Client: What surface does the binder cover?

Consultant: A lysine- and arginine-rich face of vesicle-associated membrane protein-associated protein A, formed mainly by strands and a short helix. All structures and binding outcomes here are computed, not measured.

Client: The target sequence is: MSKLEQILILEPPTDLRFRGPFTDVVTANLKLKNPSERKVCFKVKTTAPRRYCVRPNSGIIDPGATLTISVMLQPFDYDPNEKSKHKFMVQTIFAPAAATDTEAMWKDAKPDDLMDSKLRCVFELPSENDKVVSTARRASAVHSTLL

The starting binder is: SYSELELEAIEYYRKEFANFSFKDLDKVRNEAIEAEKRAIEAPDDFFIDVADHQGMMQAFRERVAELRKKEAQQ

Folding the sequences together gives this model.
Amino acid sequence: MSKLEQILILEPPTDLRFRGPFTDVVTANLKLKNPSERKVCFKVKTTAPRRYCVRPNSGIIDPGATLTISVMLQPFDYDPNEKSKHKFMVQTIFAPAAATDTEAMWKDAKPDDLMDSKLRCVFELPSENDKVVSTARRASAVHSTLL
Amino acid sequence: SYSELELEAIEYYRKEFANFSFKDLDKVRNEAIEAEKRAIEAPDDFFIDVADHQGMMQAFRERVAELRKKEAQQ
Repeated sequence: MSKLEQILILEPPTDLRFRGPFTDVVTANLKLKNPSERKVCFKVKTTAPRRYCVRPNSGIIDPGATLTISVMLQPFDYDPNEKSKHKFMVQTIFAPAAATDTEAMWKDAKPDDLMDSKLRCVFELPSENDKVVSTARRASAVHSTLL
Repeated sequence: SYSELELEAIEYYRKEFANFSFKDLDKVRNEAIEAEKRAIEAPDDFFIDVADHQGMMQAFRERVAELRKKEAQQ
């Protein structure tokens, strides 16, 4: 009841999808759109900080702007029988137009000022159609190198 | 667990800066491990601030790199 509804528009809104194979870094993009007339500060939190590199991991989004966060899942032994329990949170507050000290703003933030959005991490394997396209690209790359 | 160079970096930093404030590296690492063990769907999931974690790990890596440079020069 006391928590503000999230002002940022997240794409995707609830699920970050990572498409394998997971033998290399896999990146999922998270877009944050600020439709408001006010600056919004954000920070990223996760339950699995050793598994991901996040860039940017915090910042300020100007009115009307869109920011893309790269969530880079590090290589791991994927078990398709295990459901991922990794989660992300985008936590945001409004910032004054002239704000220069974001650490102080986060420190002074009241619980009622926070706007939290949770996302689940979902691991997927490529489909047969995707494998065919990927193979064609690799074959094309080899041909180009020989020329 | 920490490598020998990483353990040396931790001890060196504690000796040279008595009030080392890079937030206890063991604490940060243990919190990350605990968060991953508790990564289940629950109302109170244990979320770690990514900027804090990535910042501490980067500072530690830079210190290890400095120690490797000094070792190679001796």

How do we compare mutations?

Consultant: Each trial is judged against the template, the best design so far.

Client: Take binder glutamate 36 to tryptophan, with phenylalanine 47 to aspartate.

Consultant: The calculation strongly disfavors them. Glu36, in the binder's second helix, forms a salt bridge with target Arg50, while Phe47, in the following loop, rests against target Lys45, Phe88, Met89 and their neighbors. Losing that charge and ring leaves no reliable pose.

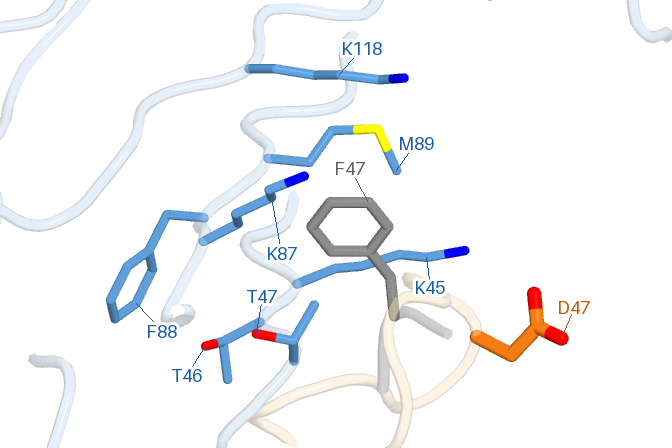
Phenylalanine 47 to aspartate near target Lys45 and Met89, with the old side chain gray, the new orange and target residues blue. In every panel, a dashed line is a polar contact in that particular model; some don't hold up in repeat predictions, and the text doesn't count them.

Client: Alanine 39 to threonine, with phenylalanine 47 to tyrosine?

Consultant: This pair is favored and becomes the template. Tyrosine keeps the ring and its contacts. In the second helix, Ala39 grazes target Thr47, whereas Thr39 has no consistent partner. The contacts don't explain the gain.

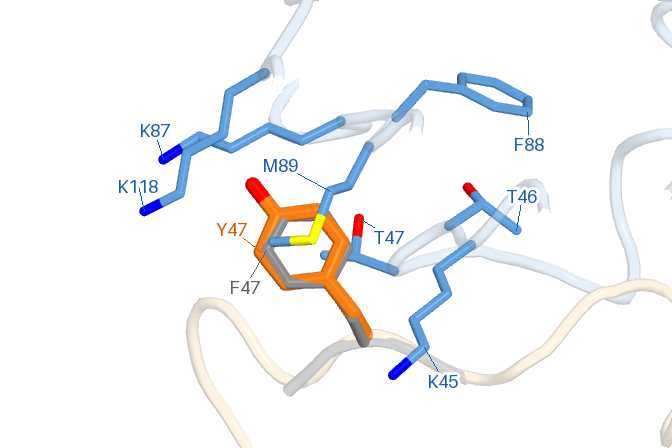
Phenylalanine 47 to tyrosine beside target Lys45, Phe88 and Met89.

Client: Glutamate 8 to serine, with aspartate 49 to glutamate?

Consultant: Heavily disfavored, with no dependable pose. The template's first-helix Glu8 only brushes target Arg50 and Arg51, and its loop residue Asp49 pairs with target Lys43. Either mutation could be responsible.

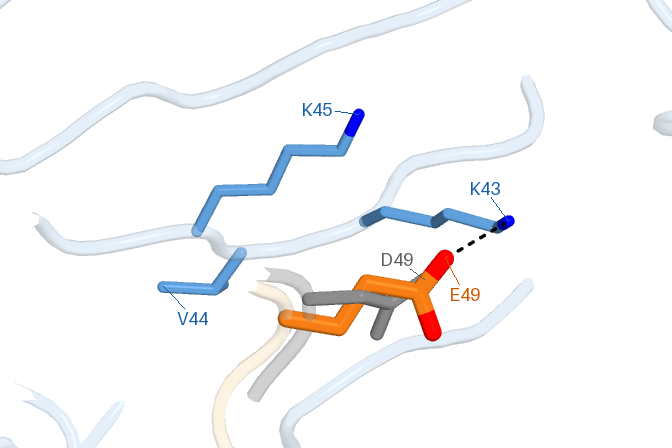
Aspartate 49 to glutamate near target Lys43 and Lys45.

Client: Glutamate 8 to threonine, with alanine 51 to serine?

Consultant: These are also strongly disfavored, and placement is uncertain. Glu8 again loses its charge, and Ala51, lying against target Asn57 from the binder's third helix, turns polar.

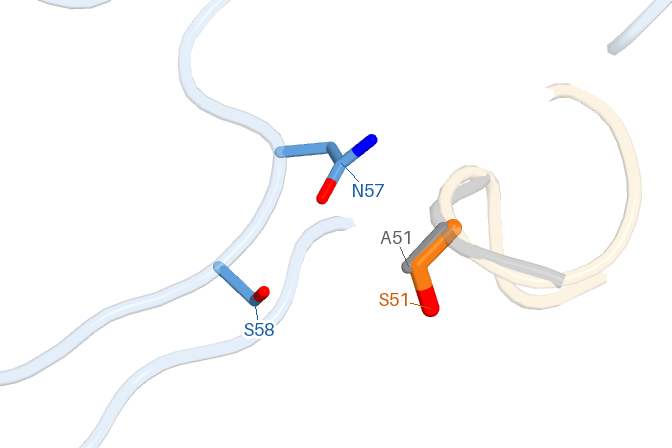
Alanine 51 to serine beside target Asn57 and Ser58.

Client: Tyrosine 47 to threonine alone?

Consultant: The calculation disfavors it sharply and finds no convincing pose. Threonine is probably too small to span the target's Met89 and surrounding lysine stems as a ring does.

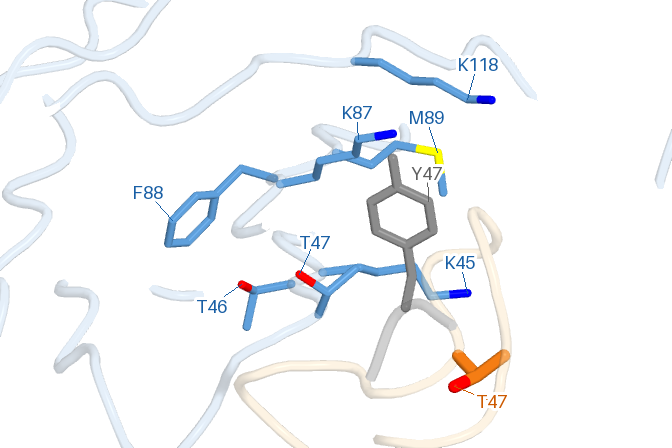
Tyrosine 47 to threonine among target Lys45, Lys87 and Met89.

Client: Tyrosine 47 to glutamate, with aspartate 49 to glutamine?

Consultant: Strongly disfavored, again without a trustworthy pose. The ring goes, as does the charge facing target Lys43. Despite nearby lysines, an acid seems a poor substitute at 47.

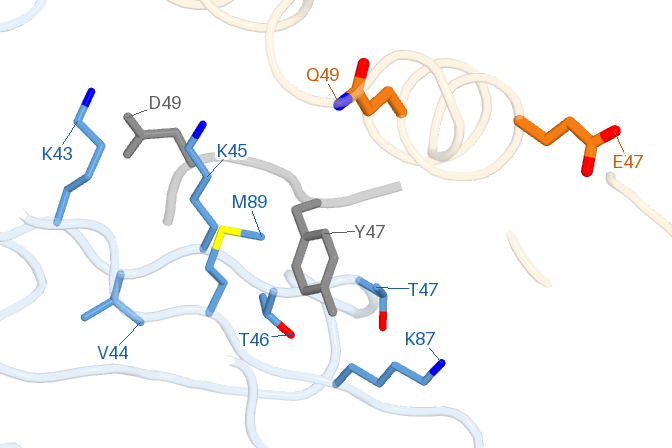
Tyrosine 47 to glutamate and aspartate 49 to glutamine, overlaid on the earlier pose near target Lys43, Lys45 and Met89.

Client: Proline 43 to aspartate?

Consultant: The calculation favors this, and it is carried forward. Neither residue holds a steady contact from this loop position, but binder Ala32 now meets target Pro49, and Glu36 gains a salt bridge to target Arg51. Added flexibility or negative charge may help indirectly.

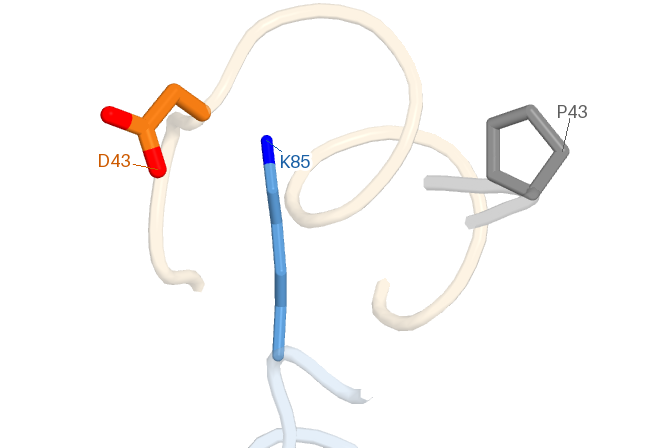
Proline 43 to aspartate near target Lys85, with the old binder overlaid on the new pose.

Client: Alanine 35 to glycine, with alanine 51 to tyrosine?

Consultant: They are heavily disfavored, leaving the pose unresolved. Ala35 only skims target Thr47, but glycine may loosen the second helix, and tyrosine may crowd target Asn57.

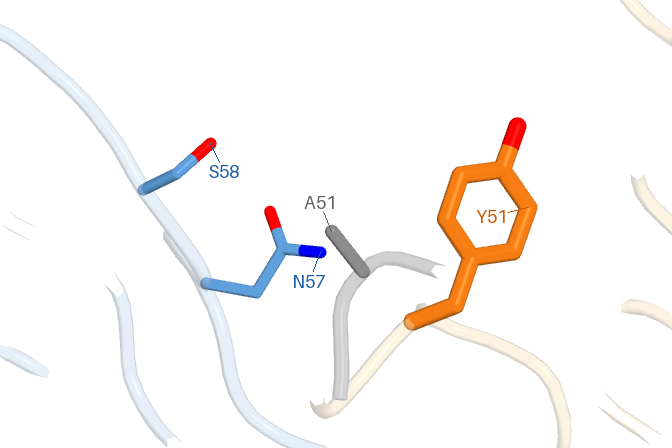
Alanine 51 to tyrosine beside target Asn57 and Ser58.

Client: Threonine 39 back to alanine?

Consultant: The reversal is strongly disfavored. In this template Thr39 touches target Lys85, while alanine has no stable partner. Binder contacts from Ala32 to target Pro49 and the Glu36 salt bridge to target Arg50 also vanish, so threonine may help seat the helix.

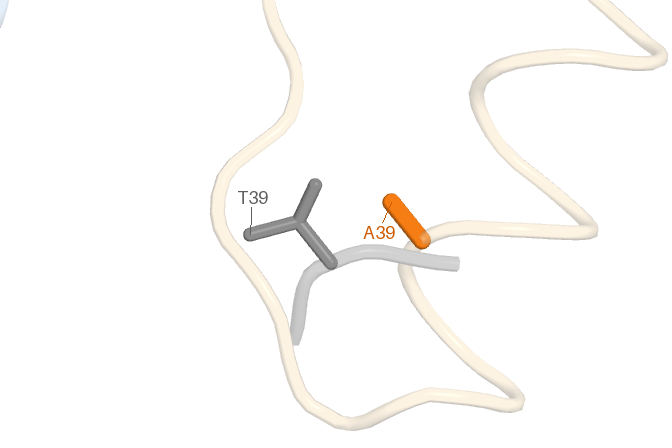
Threonine 39 to alanine, with the old binder overlaid on the new pose.

Client: Phenylalanine 46 to tyrosine, with isoleucine 48 to leucine?

Consultant: The calculation disfavors this loop pair. Position 46 stays marginal, and Leu48 keeps the backbone hydrogen bond to target Thr46 and contact with Pro49. The pose shifts, however: binder Val50 gains contacts, while Thr39 leaves target Lys85 and Glu36 loses its bridge to Arg50.

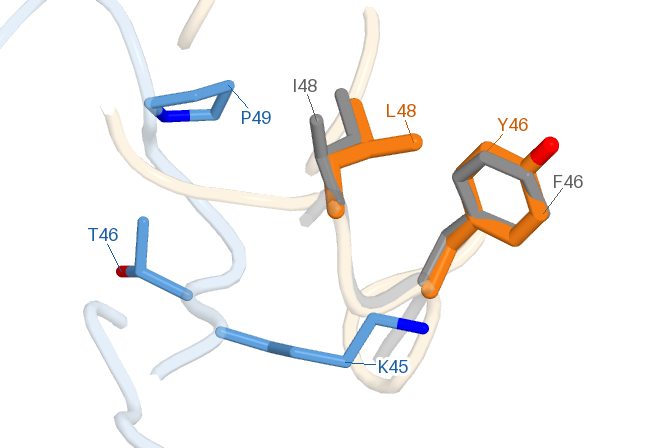
Phenylalanine 46 to tyrosine and isoleucine 48 to leucine near target Lys45, Thr46 and Pro49.

Client: Tyrosine 47 back to phenylalanine?

Consultant: That is disfavored. Both rings touch the same target residues, so the contacts don't reveal why the hydroxyl helps here.

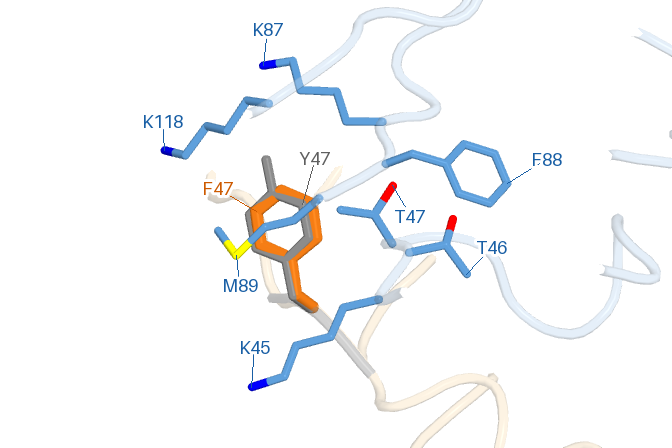
Tyrosine 47 to phenylalanine beside target Lys45, Phe88 and Met89.

Client: Isoleucine 33 to glutamate, with tyrosine 47 to phenylalanine?

Consultant: This combination is strongly favored and becomes the template. In the second helix, Glu33 keeps isoleucine's contact with target Arg50 and adds a salt bridge, although Glu36 loses its bridges. Binder Ser3 gains hydrogen bonds to target Asn57 and Ser58, and Glu4 to Thr102. Since Phe47 alone was disfavored, Glu33 probably drives the gain.

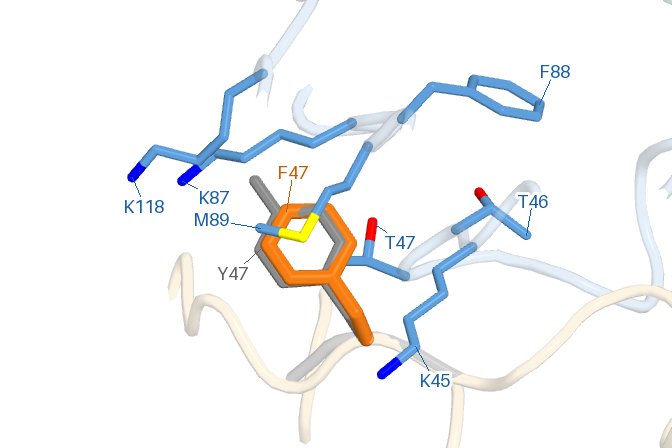
Tyrosine 47 to phenylalanine among target Lys45, Lys87 and Met89.

Client: Leucine 5 to methionine, with glutamate 33 back to isoleucine?

Consultant: The calculation strongly disfavors that pairing. Leu5, in the first helix, nestles against target Ser58, Thr102, Glu103 and Trp106; methionine loses that hold. Ile33 lets go of target Arg50, and the hydrogen bonds from binder Ser3 and Glu4 disappear. Either mutation could contribute.

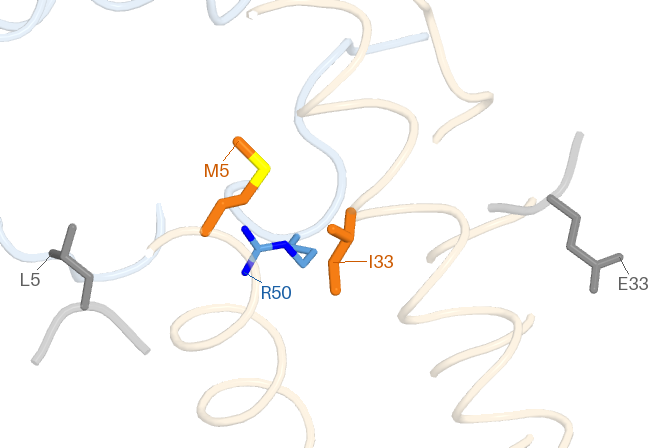
Leucine 5 to methionine and glutamate 33 to isoleucine, with target Arg50 drawn and the old binder overlaid on the new pose.

Client: Glutamate 36 to glutamine, with alanine 51 to isoleucine?

Consultant: Heavily disfavored, and no credible pose emerges. Glu36 touches target Ala48 and hydrogen-bonds to the Arg50 backbone. Neutralizing it may weaken that grip, or isoleucine may be too bulky beside target Asn57.

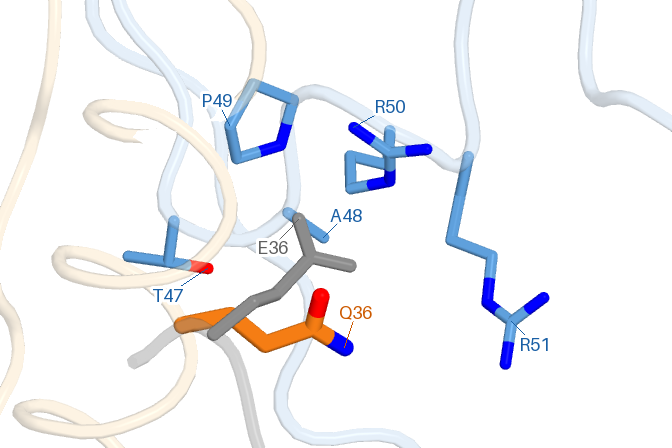
Glutamate 36 to glutamine near target Ala48, Arg50 and Arg51.

Client: Glutamate 36 to arginine, with methionine 57 to glutamine?

Consultant: These too are strongly disfavored. Binder position 57, in the third helix, has no lasting contact either way. Arg36 loses glutamate's contacts, plausibly repelled by the target's arginines, and the pose shifts, separating binder Glu33, Thr39 and Ile40 from their partners.

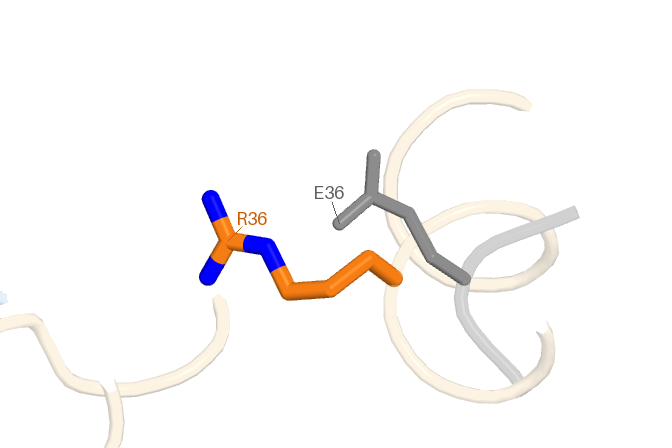
Glutamate 36 to arginine, with the old binder overlaid on the new pose.

Client: Isoleucine 40 to valine, with aspartate 49 to glutamate?

Consultant: The calculation is roughly indifferent, so the template stays. The shorter Val40, in the second helix, keeps target His86 but loses Thr47. Glu49 preserves the bridge to target Lys43 and also reaches Lys45. Gains and losses may cancel.

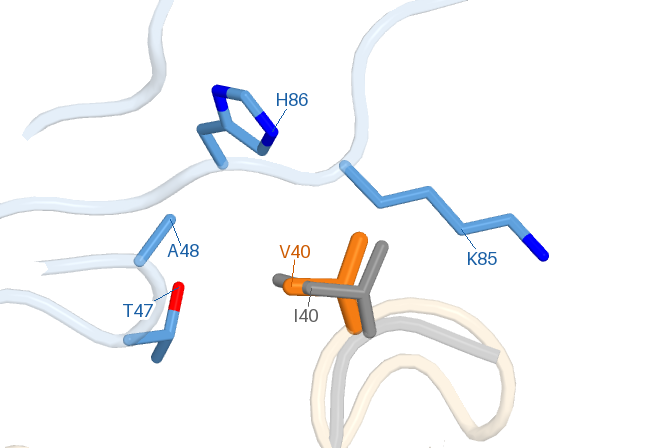
Isoleucine 40 to valine near target Thr47, Lys85 and His86.

Client: Alanine 51 to leucine?

Consultant: It is strongly disfavored. Leucine still touches target Asn57, but binder Ser3 and Glu4 lose their hydrogen bonds. The extra bulk may displace the binder's N-terminus.

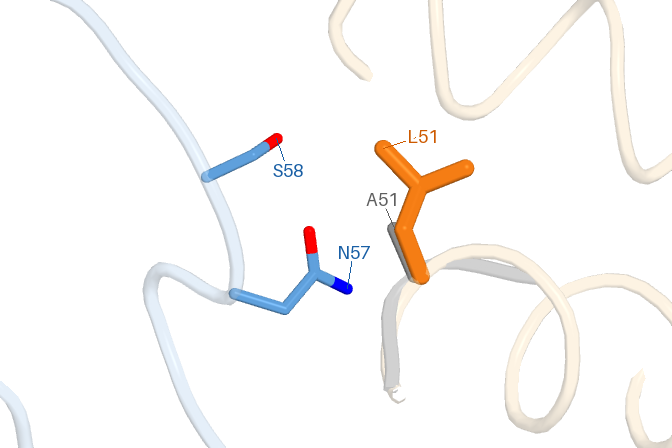
Alanine 51 to leucine beside target Asn57 and Ser58.

Client: Which design is best overall?

Consultant: The one carrying isoleucine 33 to glutamate, alanine 39 to threonine and proline 43 to aspartate. It is strongly favored over the start, with a confidently predicted interface.

Its sequence is: SYSELELEAIEYYRKEFANFSFKDLDKVRNEAEEAEKRTIEADDDFFIDVADHQGMMQAFRERVAELRKKEAQQ

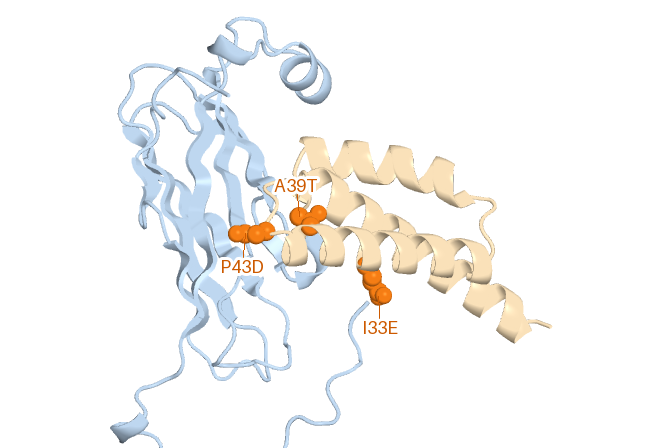
The final complex, with the target pale blue, the binder pale orange and side chains differing from the start as orange spheres.

Client: What does this target want from a binder?

Consultant: The predictions favor an aromatic ring, phenylalanine or tyrosine, at binder position 47, against target Lys45, Phe88 and Met89. Beside it, binder Ile48 and Val50 make backbone hydrogen bonds to target Thr46 and Val44. Acids surround this core: binder Glu33 and Glu36 at target Arg50, Asp43 and Asp45 at Lys87, and aspartate or glutamate 49 at Lys43. Threonine is preferred to alanine at binder 39, and a small alanine at 51, while binder Ser3, Glu4 and Leu5 add contacts around target Ser58 and Thr102.

The predictions argue against losing the ring at 47 or adding bulk at 51. Replacing the acid at 36 also looks risky, though it was only tried alongside other mutations.